Interviewer: How does a small helical binder grip a surface where exposed hydrophobic side chains sit beside a cluster of positively charged arginines? That is the problem posed by our target, a MerR HTH family regulatory protein from Actinomycetes.

The target sequence: MSTDEEPVRDEPTHEDDRGVYGISLAAELAGLAVPTLRLYEAHGLLRPDRTPGGTRRYSANDVARLRGIGQLVGDGVNLAGVARVLELERQNSALRRHCEEHHVDRGTGL

The starting minibinder, 78 residues long: SMSLREKLREIFEEAIEEAKEEIPDEEIIEKAIKEFQNILKLYEELEKNGFSEEEILDSFEETLEDIFEEYKEIYENQ

The predicted pose of the binder on its target:
Amino acid sequence: MSTDEEPVRDEPTHEDDRGVYGISLAAELAGLAVPTLRLYEAHGLLRPDRTPGGTRRYSANDVARLRGIGQLVGDGVNLAGVARVLELERQNSALRRHCEEHHVDRGTGL
Amino acid sequence: SMSLREKLREIFEEAIEEAKEEIPDEEIIEKAIKEFQNILKLYEELEKNGFSEEEILDSFEETLEDIFEEYKEIYENQ
């Protein structure tokens, strides 16, 4: 009983991590007010790229992260909780990648 | 002491004055001022949500600086 997961044809590229959006467009794409985005950044929930001149540029991955933060806040999670959820999600993803790379023993049928 | 709203407006007025000095193009500066006004309104309507007054003011100033640099670049590249 397995789930077929096909790779996405338009797999994420370096461009999803490249900072291309200014703050007004990033906020619009994330469905947030600009002040809210900046304050999330100030709390360490987001770390955008910077141009050589020091201007912030937001990536597509940054926008996706902002949408996730907004959903958690909308669910009533305070910012400390949001930070914890994001950190746990990061740890979970890293652990799953580690298990796949090392072929974790499945002798128990899990 | 000054209210948060009064402090926001003071920062806004200073940013306007600086932008007018550095961008002597009427069409570009009008657009920059309009965007500064839009940002000010959003900050005046901001719910605190656990943010300190200092955090709000710092983020506002930095946001206006970023927007100003975008319009300054437009002016310099025409």

Designer: The binder's helix 2 meets target S24, V34 and P35, and the following loop lies against target L39. Helix 3 offers acidic side chains to target R38, R56 and R57. All the structures and binding effects here are computed, with nothing measured in a laboratory.

Interviewer: Call the best design so far the template. Binder Y43, on helix 2, rests against target P35, while binder E55, on helix 3, grazes target L39 and H43. Would Y43R+E55D be predicted to bind more weakly than the template, or more strongly?

Designer: Far more weakly, most likely, with no reliable binding pose. Losing an aromatic ring against proline may be costly, but the two mutations can't be separated.

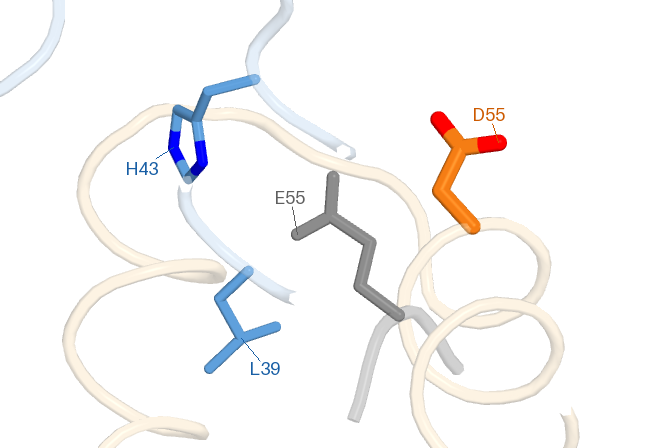
Binder mutation E55D near target L39 and H43, with the old side chain gray, the new one orange and target residues blue. Each close-up shows one of several predicted models, with close polar atoms joined by dashes; only those that persist from model to model count as bonds in the text.

Interviewer: Binder L42, on helix 2, also touches target P35. So if I introduce L42I, does binding go down?

Designer: Yes, it is predicted to drop sharply, and the binder's placement becomes uncertain. Isoleucine branches close to the backbone, which may suit this helical position poorly.

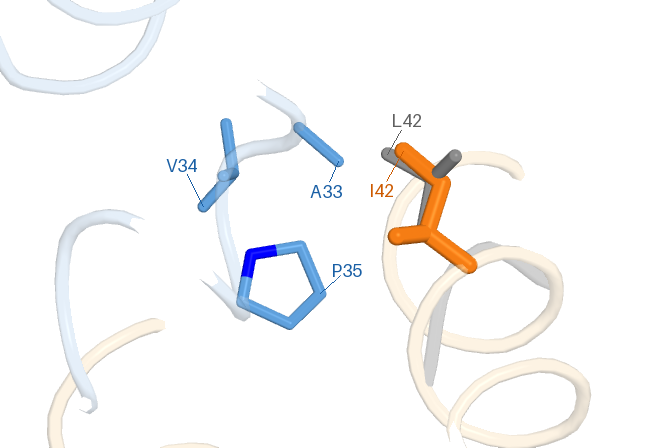
L42I, overlaid on the template's pose, beside target A33, V34 and P35.

Interviewer: Binder E35, on helix 2, hydrogen-bonds to target S24. Does changing it along with that leucine, in E35L+L42M, render the binder less effective?

Designer: Yes, less effective in the prediction, with no dependable pose. Leucine's side chain cannot make that hydrogen bond, though either mutation could be responsible.

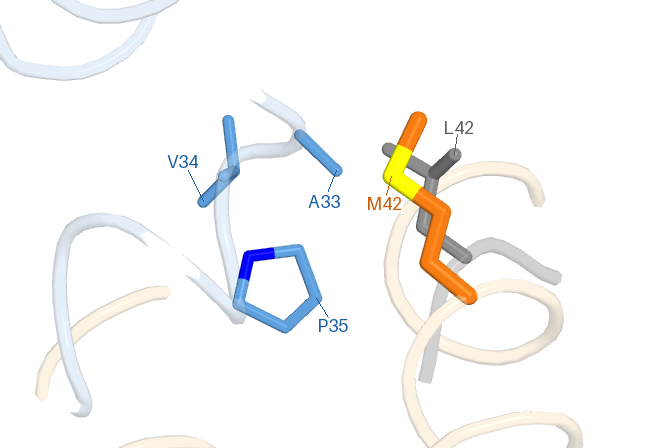
L42M beside target A33, V34 and P35.

Interviewer: On binder helix 3, S59 brushes target R38 and L39, and E70 forms a salt bridge with target R57. What happens to binding in S59Q+E70Q?

Designer: It likely goes up, and this mutant becomes the template. Q59 lies against target R38 and makes a backbone hydrogen bond with it, while Q70 only skims target G22, I23 and R57. Binder F51 shifts from target H43 and L79 to A42, and binder I67 and E69 pick up target I23 and T55, respectively. Glutamine's longer reach at 59 may help, but neither mutation is tested alone.

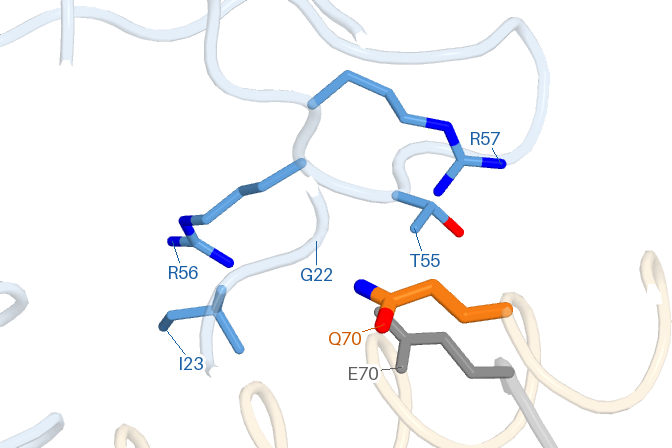
E70Q with target G22, I23, T55, R56 and R57.

Interviewer: Binder E62, on helix 3, makes salt bridges to target R38 and R56, and Y43 still covers target P35. Would you expect Y43R+E62P to bind more weakly or more strongly?

Designer: Much more weakly, most likely. No convincing complex emerges. Proline removes the charge and tends to disrupt helices, although Y43R may contribute too.

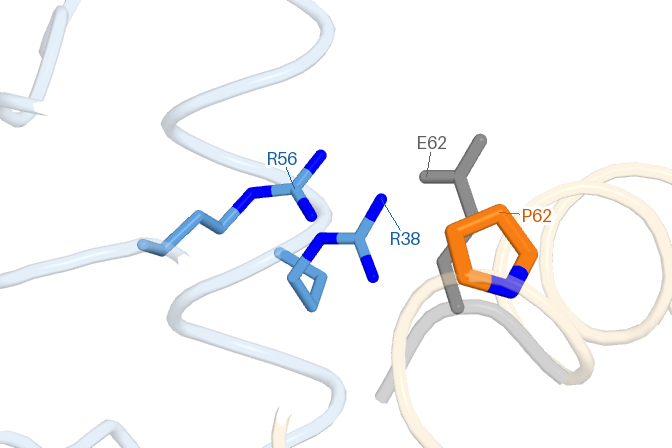
E62P, overlaid on the template's pose, near target R38 and R56.

Interviewer: So if I introduce E35L alone, replacing the partner of target S24, does binding go down?

Designer: Yes, predicted binding falls steeply, leaving the pose unsettled. That suggests the glutamate's hydrogen bond helps position helix 2.

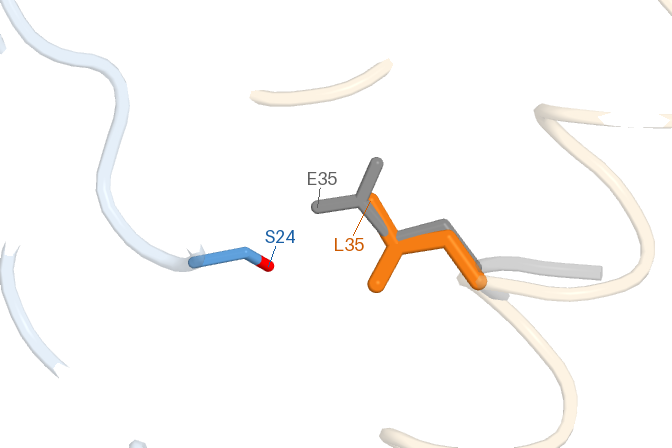
E35L, overlaid on the template's pose, next to target S24.

Interviewer: Further along binder helix 3, E69 leans on target T55, and Q70 skims target G22, I23 and R57. Does E69S+Q70D make the binder less effective?

Designer: No, it is predicted to be about equally effective, so the template stays. S69 keeps the contact with target T55 and adds a hydrogen bond, and D70 forms a salt bridge with target R57. Perhaps these bonds only repay the cost of displacing water.

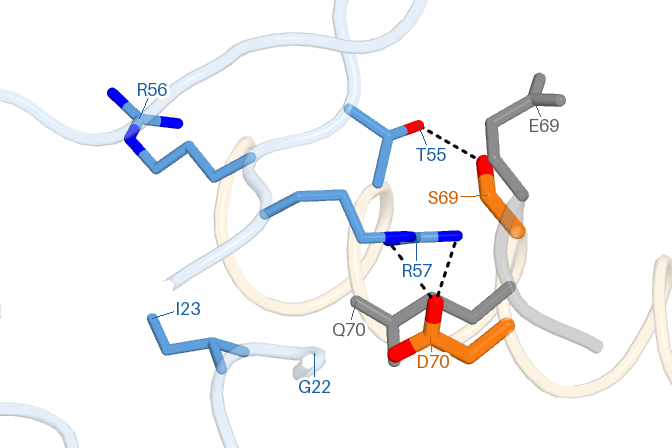
E69S+Q70D with target G22, I23, T55, R56 and R57.

Interviewer: Back to E35, bonded to target S24, and L42, against target P35. What happens to binding in E35D+L42F?

Designer: It likely goes far down, with no trustworthy pose. Aspartate may be too short to reach the serine, or phenylalanine too bulky beside the proline.

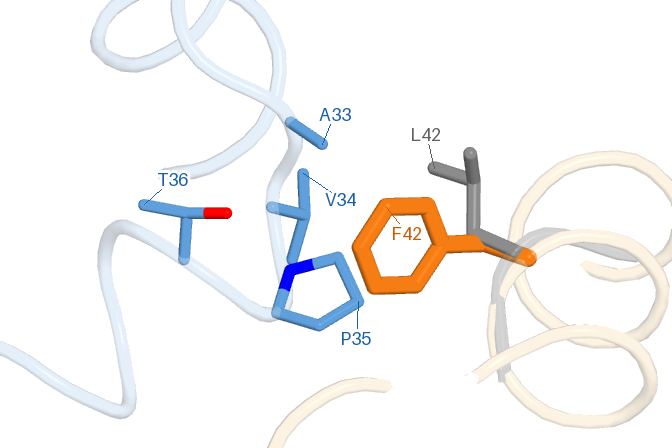
L42F, overlaid on the template's pose, beside target A33, V34, P35 and T36.

Interviewer: Y43F+E62M alters the ring on target P35 and the acid between target R38 and R56. Would its predicted binding be weaker or stronger?

Designer: Far weaker, most likely, and the binder has no clear placement. Phenylalanine keeps the ring, so I suspect the lost salt bridges, but the tyrosine's hydroxyl could also matter.

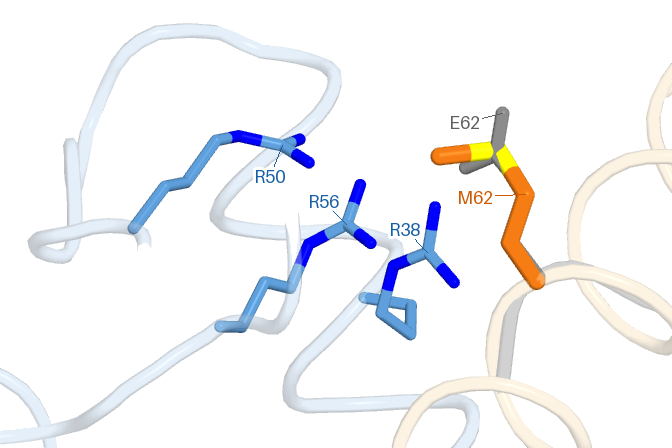
E62M, overlaid on the template's pose, near target R38, R50 and R56.

Interviewer: And if I introduce E35M+E62N, replacing the acids that hold target S24, R38 and R56, does binding go down?

Designer: Yes, it is expected to drop heavily, without a well-defined complex. Each contacting helix loses a carboxylate, which plausibly loosens both.

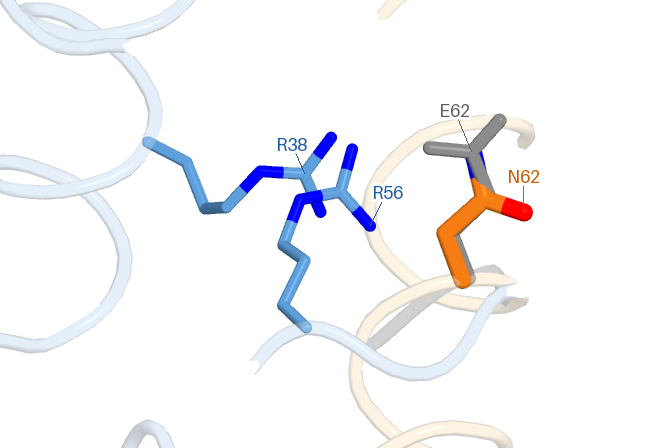
E62N, overlaid on the template's pose, near target R38 and R56.

Interviewer: L46, in the binder's loop, sits against target P35. Does L46M render the binder less effective?

Designer: No, it is predicted to be more effective, and M46 joins the template. It touches the same proline, so the contacts don't explain the gain. Flexible methionine may simply fit more comfortably.

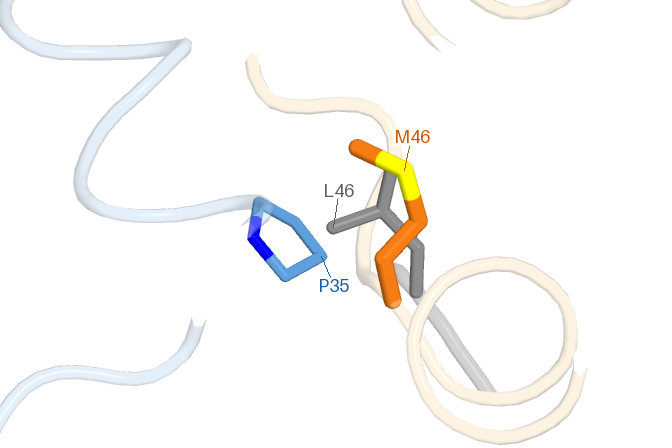
L46M beside target P35.

Interviewer: Binder Q59 holds target R38, while D66, also on helix 3, touches target T55 and pairs with target R56. Would you expect Q59D+D66E to bind more weakly or more strongly?

Designer: Much more weakly, most likely, with the pose in doubt. Extra negative charge near arginines is apparently not enough. One side chain shortens and the other lengthens, and either could spoil the geometry.

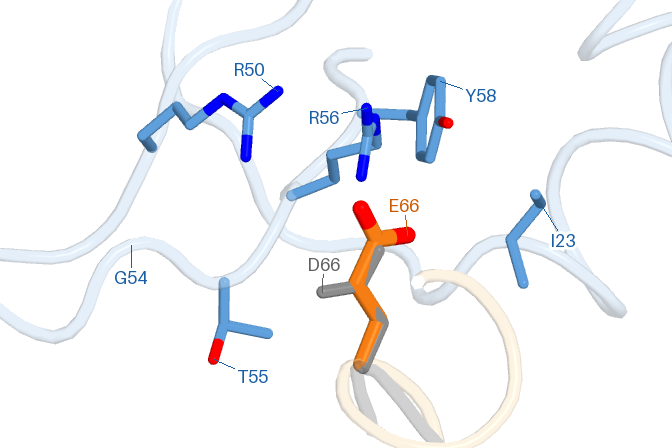
D66E, overlaid on the template's pose, with target I23, R50, G54, T55, R56 and Y58.

Interviewer: E35 still bonds to target S24. If I introduce E35L now that M46 is present, does binding go down?

Designer: Yes, modelled binding plunges again, with no reliable pose. The loop methionine doesn't seem to compensate for that missing hydrogen bond.

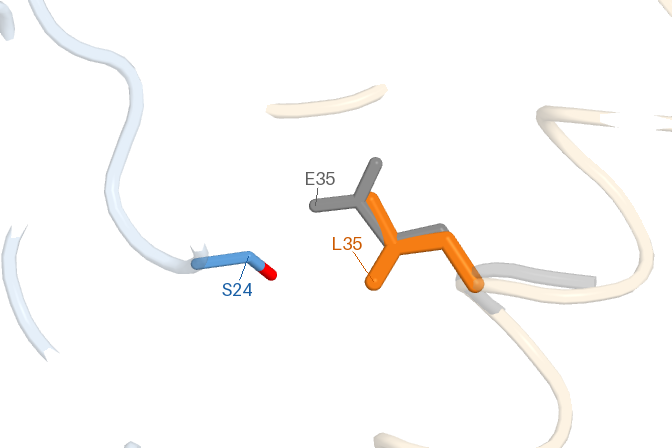
E35L, overlaid on the current template's pose, next to target S24.

Interviewer: In this template, binder E69 hardly reaches target T55. Does E69A make the binder less effective?

Designer: No, it is predicted to do about as well, and the template keeps E69. Alanine sits against target T55, suggesting that the long acidic side chain adds little here.

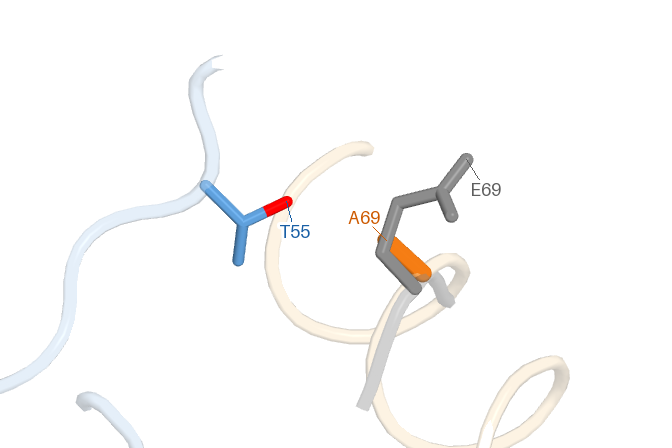
E69A beside target T55.

Interviewer: L42 touches target P35, and E73, on binder helix 3, now has a salt bridge to target R57. What happens to binding in L42E+E73D?

Designer: It likely goes up, and both mutations enter the template. E42 lies against target A33 and P35 and hydrogen-bonds to the backbone of target V34. D73 makes no lasting contact, and binder D66 loses its packing against target R56 but keeps the salt bridge. Glutamate may suit position 42 because its carbon stem packs while its tip accepts a hydrogen bond, though E73D could share the credit.

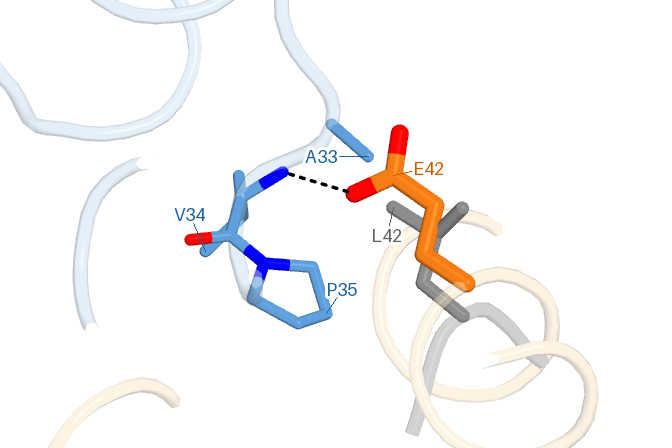
L42E beside target A33, V34 and P35.

Interviewer: Binder E62 pairs with target R38 and R56. Its neighbor T63 touches target I23 and hydrogen-bonds to target R38. What happens to binding in E62Q+T63W?

Designer: It likely falls a long way, and the binder can't be placed with confidence. Glutamine removes the charge and tryptophan may crowd the interface, so either could be the cause.

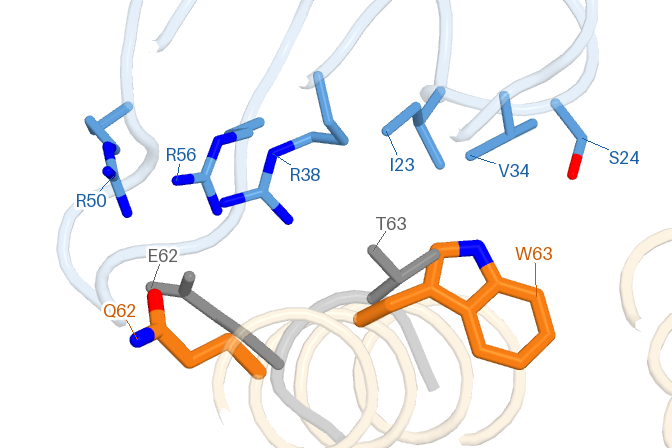
E62Q+T63W, overlaid on the template's pose, with target I23, S24, V34, R38, R50 and R56.

Interviewer: Which design comes out best overall?

Designer: The one carrying L42E+L46M+S59Q+E70Q+E73D. It is predicted to bind far better than the start, with a confidently modelled interface.

Its sequence: SMSLREKLREIFEEAIEEAKEEIPDEEIIEKAIKEFQNILKEYEEMEKNGFSEEEILDQFEETLEDIFEQYKDIYENQ

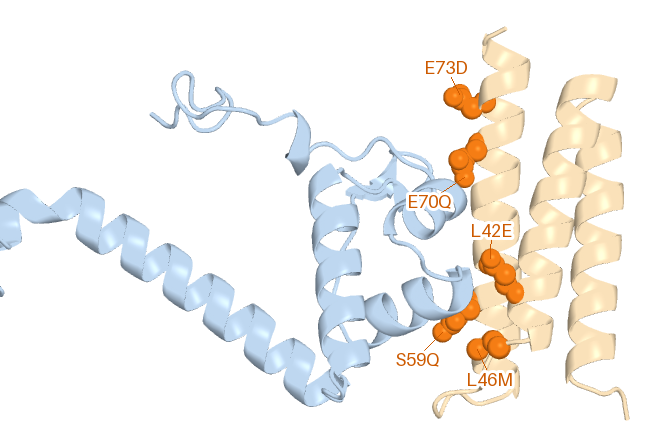
The final complex, with the target pale blue, the binder pale orange and side chains that differ from the start as orange spheres.

Interviewer: So what does this target want from a binder?

Designer: On helix 2, the predictions favor glutamate at 35 for target S24, and a side chain at 42 that can both pack and bond to the backbone of target V34. Binder I39, Y43 and M46 give hydrophobic cover to target V34 and P35, with methionine preferred over leucine at 46. Binder N49 and F51 cover target L39.

On helix 3, they favor keeping the acids E62 and D66 facing the target's arginines, the hydrogen-bonding Q59 and T63 at target R38, and nonpolar I67 against target I23. Support for these, as for E42 and Y43, comes from modelled contacts or paired mutations, so it is less direct than for E35 and M46.

The predictions argue against leucine at 35 and isoleucine at 42, and every mutant that replaces Y43 or E62 fares far worse. Extra polar bonds from positions 69 and 70 to target T55 and R57 bring no clear predicted gain.